The nanobody covered a face of a Streptomycetaceae Lar-family restriction alleviation protein where short strands, the loops around them and a neighbouring helix present a mix of aromatic side chains, glutamates and exposed backbone.

Target: MTRTPRPGARCPVCGLDQGFDPWGSDGLTPSFAICSCCFIEFGYEDASNAGVMTARAAWIEAGCPWRGSVSERPAAWDPQVQLIDSLKLP

Starting nanobody: QVQLQESGGGLVQPGGSLRLSCSASGSISNFNTMGWYRQALGKQRELVANIRKDGVTYYIDSVKGRFTISRDNAKNMVYLQMNSLKPEDTAVYFCNARERPPDYWVPRYFYWGQGTQVTVSS

Numbering is sequential along each chain, not Kabat or IMGT. All structures and binding outcomes here were computed, not measured. Each variant was built on, and compared with, the best design up to that point, called the template.

## Variant 1: T33S+Y104I

Predicted affinity after T33S+Y104I was reduced. In CDR1, T33 had hydrogen-bonded to target E41. In CDR3, Y104 had lain against target E45, A58 and R67, hydrogen-bonding to R67 and the C38 backbone. Isoleucine cannot make those side-chain bonds, but no reliable complex emerged, and neither replacement could be blamed alone.

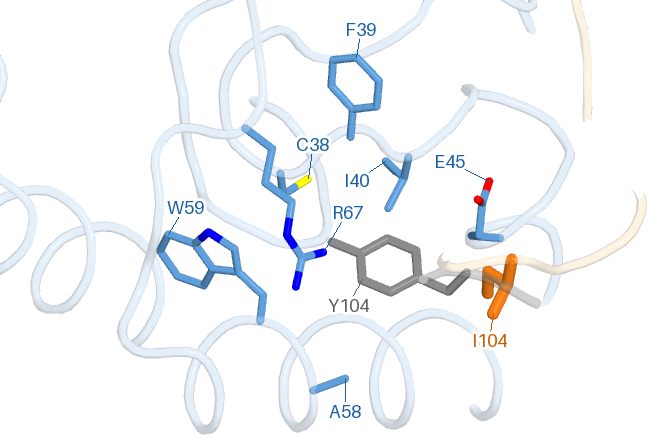
Y104I near target C38, E45, A58 and R67, with the old side chain gray, the new one orange and target residues blue. Throughout, dashed lines are the polar contacts of just the one model drawn; the description keeps to bonds found in a majority of the models.

## Variant 2: R108K

R108K was predicted to leave the binder holding the target about as tightly. This CDR3 arginine had touched target I34, hydrogen-bonded to the F39 backbone and formed salt bridges with E41 and E45. Lysine kept the charge but found no stable partner, and binder Y104 lost its bond to target C38. The contacts did not explain why this cost so little.

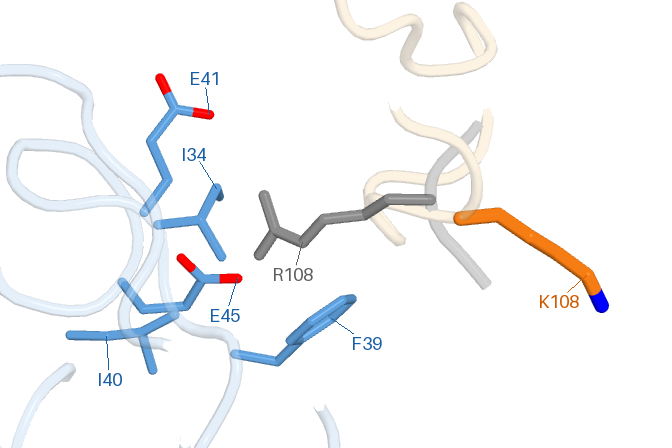
R108K beside target I34, F39, E41 and E45.

## Variant 3: Y58N+Y104V

Y58N+Y104V impaired predicted binding. Y58, in CDR2, had rested on target T29, P30, S31 and F32, while Y104 reached the helix at target A58. The variant could not be placed with confidence, plausibly because two broad rings had given way to small side chains.

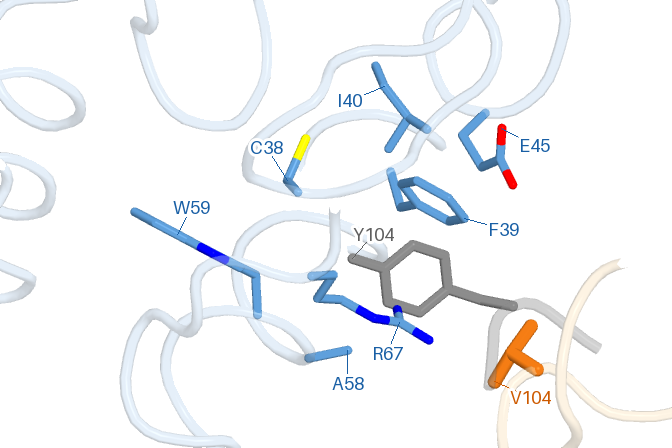
Y104V near target C38, A58 and R67, with the variant laid onto the earlier design's pose.

## Variant 4: T33P+R52H

I'd call T33P+R52H a predicted loser for binding. Proline removed the hydroxyl at 33, where threonine had bonded to target E41, and histidine shortened the CDR2 side chain that had leaned on target F32. With no dependable pose, their effects could not be separated.

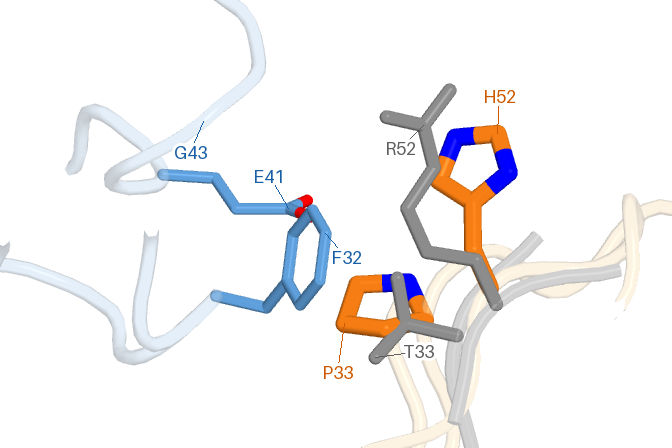
T33P+R52H with target F32, E41 and G43.

## Variant 5: Y58F

Relative to the template, Y58F was predicted to bind far better. The ring stayed on target T29, P30 and S31, gave up F32 and picked up F20 and G24. Elsewhere, binder N50 lost its packing on target F32, as did Y104 on target A58. My inference is that dropping the hydroxyl let the ring settle more comfortably against these loop residues. This became the template.

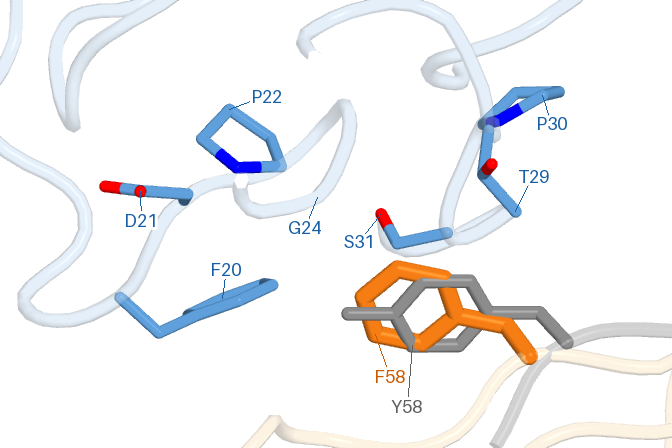
Y58F among target F20, G24, T29, P30 and S31.

## Variant 6: T33V+F110S

Modelled affinity after T33V+F110S improved. By now T33 only grazed target F32 and E41, whereas valine, similar in shape but nonpolar, packed against F32. In CDR3, serine gave up the contact F110 had made with target I34.

Binder N50 regained target F32, and Y104 regained A58 and its bond to R67, while W105 slipped off R67. Valine against an aromatic ring is an appealing explanation, but neither replacement was tested alone. Both were carried forward.

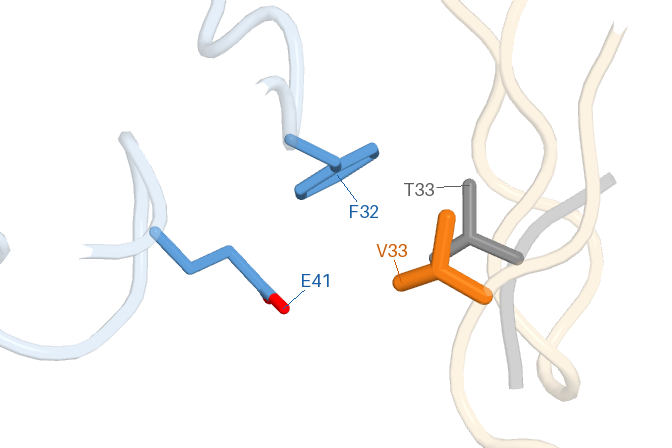
T33V next to target F32 and E41.

## Variant 7: F58L

F58L was expected to leave the binder gripping the target far less tightly. Phenylalanine had covered target F20, T29, P30 and S31; leucine gave no trustworthy pose. Hydrophobicity alone was apparently insufficient, suggesting that the flat ring mattered.

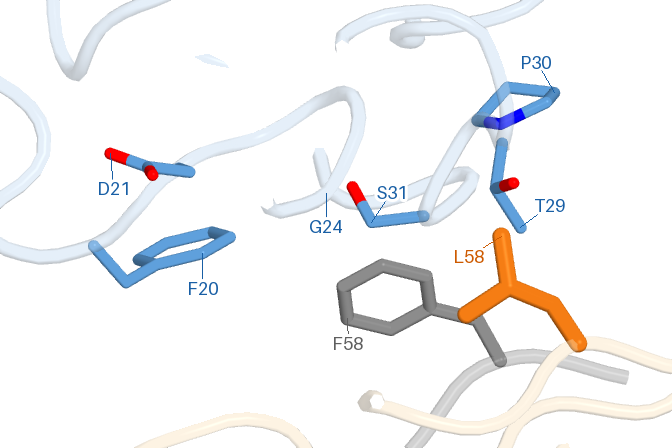
F58L facing target F20, T29, P30 and S31.

## Variant 8: F58H+R108K

F58H+R108K severely impaired predicted binding, and no convincing complex formed. Histidine put a smaller, polar ring on the target's F20 and P30 patch, while lysine replaced the arginine bridging target E41 and E45. R108K alone had been roughly neutral, which pointed toward F58H, although that was on an earlier template.

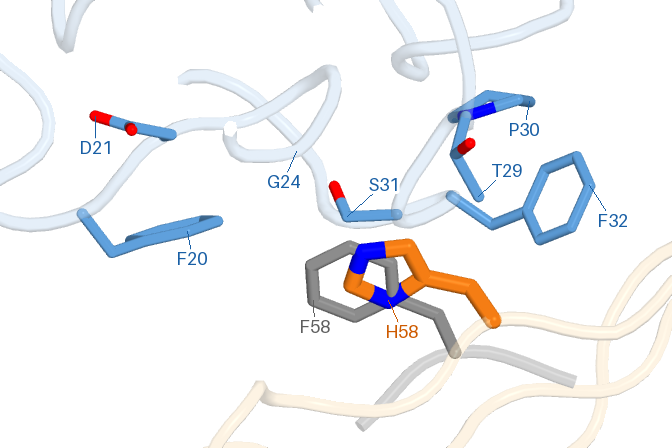
F58H near target F20, T29, P30 and S31.

## Variant 9: F58D

I'd call F58D a heavy loser for predicted binding. The ring that had spanned target F20 and T29 to S31 became a short carboxylate, and the pose was unresolved. Lost packing and the cost of burying a charge could both have contributed.

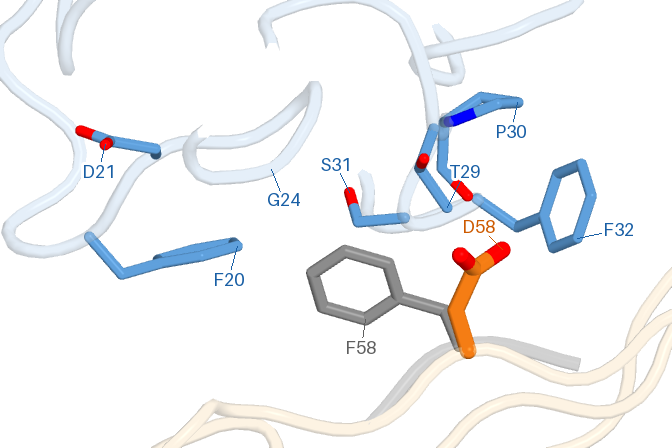
F58D near target F20 and P30, with the variant laid onto the earlier design's pose.

## Variant 10: F58Y

Relative to the template, the reversion F58Y was predicted to bind worse. Tyrosine kept target T29, P30 and S31 and added a hydrogen bond to the D21 backbone, but lost F20. A new hydrogen bond need not repay the cost of stripping water from a hydroxyl, which may be why phenylalanine again came out ahead.

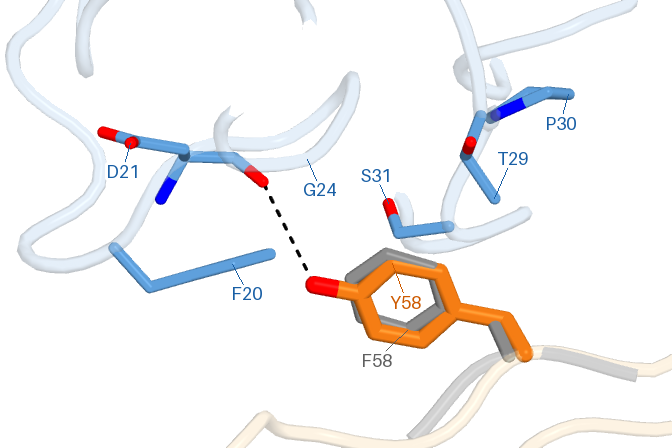
F58Y with target F20, D21, T29, P30 and S31.

## Variant 11: V33Y

Predicted affinity after V33Y fell sharply. Valine had fitted against target F32, and with tyrosine there was no credible binding mode. The space between CDR1 and the target's strands was probably too tight for a ring.

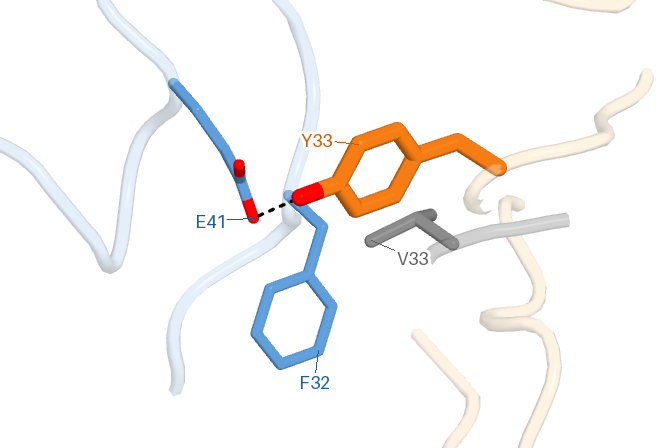
V33Y beside target F32 and E41.

## Variant 12: F58S+P102Y

F58S+P102Y was predicted to leave the binder attached far more weakly. Serine removed the ring from the target loops around P30, and tyrosine replaced a CDR3 proline that had only brushed target Y44. No pose was well supported. The lost ring fitted the other results at 58, but P102Y may have contributed.

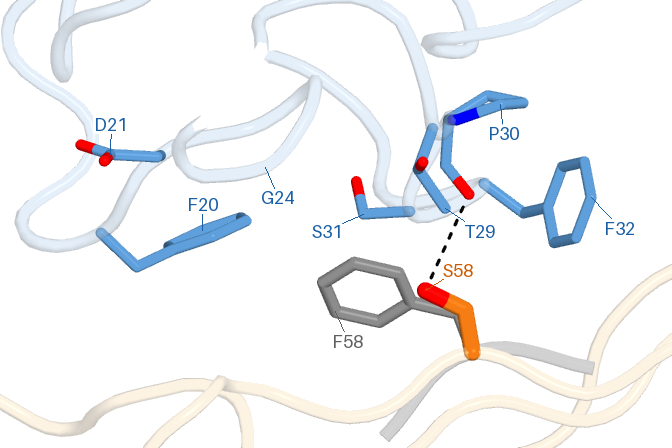
F58S opposite target F20, T29, P30 and S31.

## Variant 13: N50Y

N50Y greatly impaired modelled binding. This CDR2 asparagine had hydrogen-bonded to the target S31 backbone while touching F32. Tyrosine yielded no reliable complex, perhaps because it both removed a well-placed amide and crowded the site.

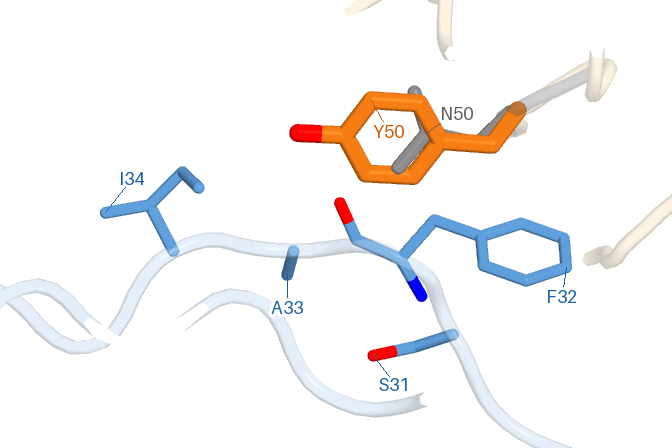
N50Y near target S31 and F32, with the variant laid onto the earlier design's pose.

## Variant 14: R98K+P101Y

I'd call R98K+P101Y a big predicted loser. In CDR3, R98 had hydrogen-bonded to the target F32 backbone, touched I34 and paired with E41; lysine retained only I34. The backbone bond from P101 to target Y44 also vanished, and tyrosine made no lasting contact.

Binder W105 gained target R67, but N50 came off F32 and R108 lost its E41 salt bridge. Either replacement could have disturbed the loop, and keeping a positive charge at 98 did not preserve its bonds.

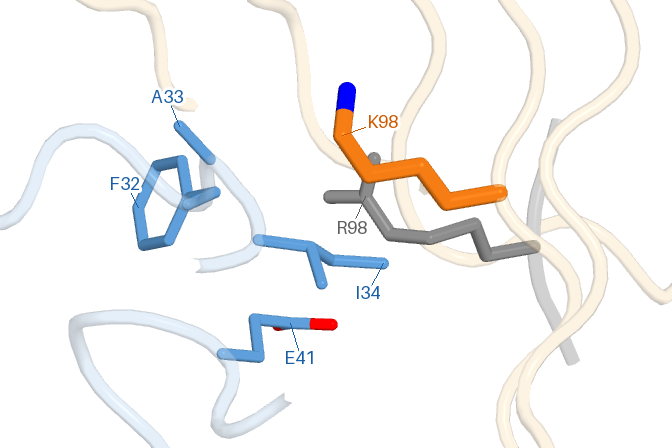
R98K with target F32, I34 and E41.

## Variant 15: R98F+Y104S

Relative to the template, R98F+Y104S was predicted to bind worse. Phenylalanine kept target I34 but could not bond to the F32 backbone or E41. Serine lost everything Y104 had held: target C38, I40, A58 and R67.

The binder seemed to shift. Its framework Q44 and D61 bonded to target D17 and S25, respectively, and F58 traded target F20 for F32, while N50 lost F32 and R108 lost E41. The new contacts apparently did not make up for the combined losses.

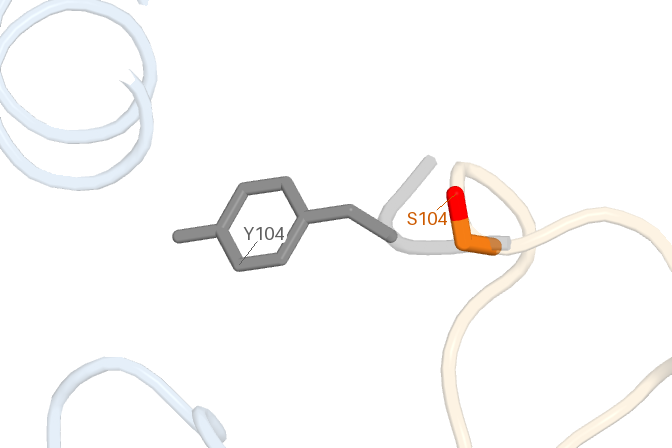
Y104S, with the old binder laid onto the new pose and no target residue close enough to draw.

## Variant 16: R98H

Predicted affinity after R98H improved. Histidine preserved arginine's bond to the target F32 backbone and its contact with I34, and replaced the E41 salt bridge with a hydrogen bond. Binder Y104 gained target W59, while F58 lost F20. A compact, less flexible side chain may have satisfied the same partners at lower cost. This replacement was kept.

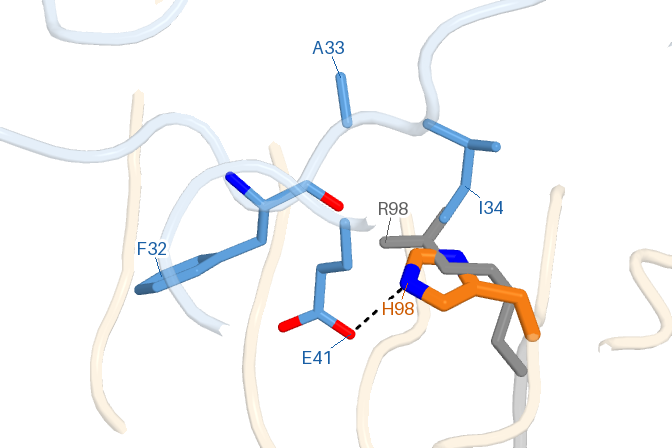
R98H against target F32, I34 and E41.

## What the predictions favored

The best design was T33V+Y58F+R98H+F110S, which had a confidently modelled interface and was predicted to bind far better than the starting nanobody.

Final nanobody: QVQLQESGGGLVQPGGSLRLSCSASGSISNFNVMGWYRQALGKQRELVANIRKDGVTFYIDSVKGRFTISRDNAKNMVYLQMNSLKPEDTAVYFCNAHERPPDYWVPRYSYWGQGTQVTVSS

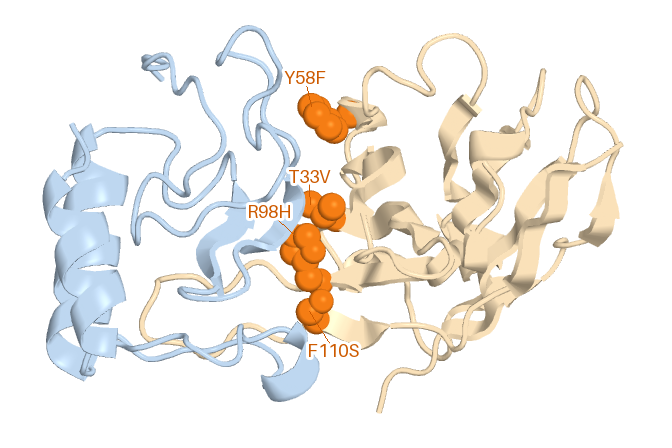
The final complex, with the target pale blue, the binder pale orange and side chains that differ from the start as orange spheres.

The predictions favored phenylalanine at binder position 58, lying over target G24 and T29 to S31. Around target F32 they favored compact side chains: valine at 33, selected together with S110, and asparagine at 50, bonded to the S31 backbone. At 98, histidine did best, reaching both the target F32 backbone and E41.

Binder Y104 anchored the other end, among target C38, I40, A58, W59 and R67. Every variant that replaced it fared worse, though each carried a second change. Binder R100 and R108 complemented the target's glutamates, yet lysine was tolerated at 108 in the starting design, and the ring at 110 proved dispensable alongside V33.

The things to avoid, by these predictions, were tyrosine at 33 or 50, an aliphatic, small or polar substitute at 58 and, less certainly, side chains at 98 that lost its polar contacts.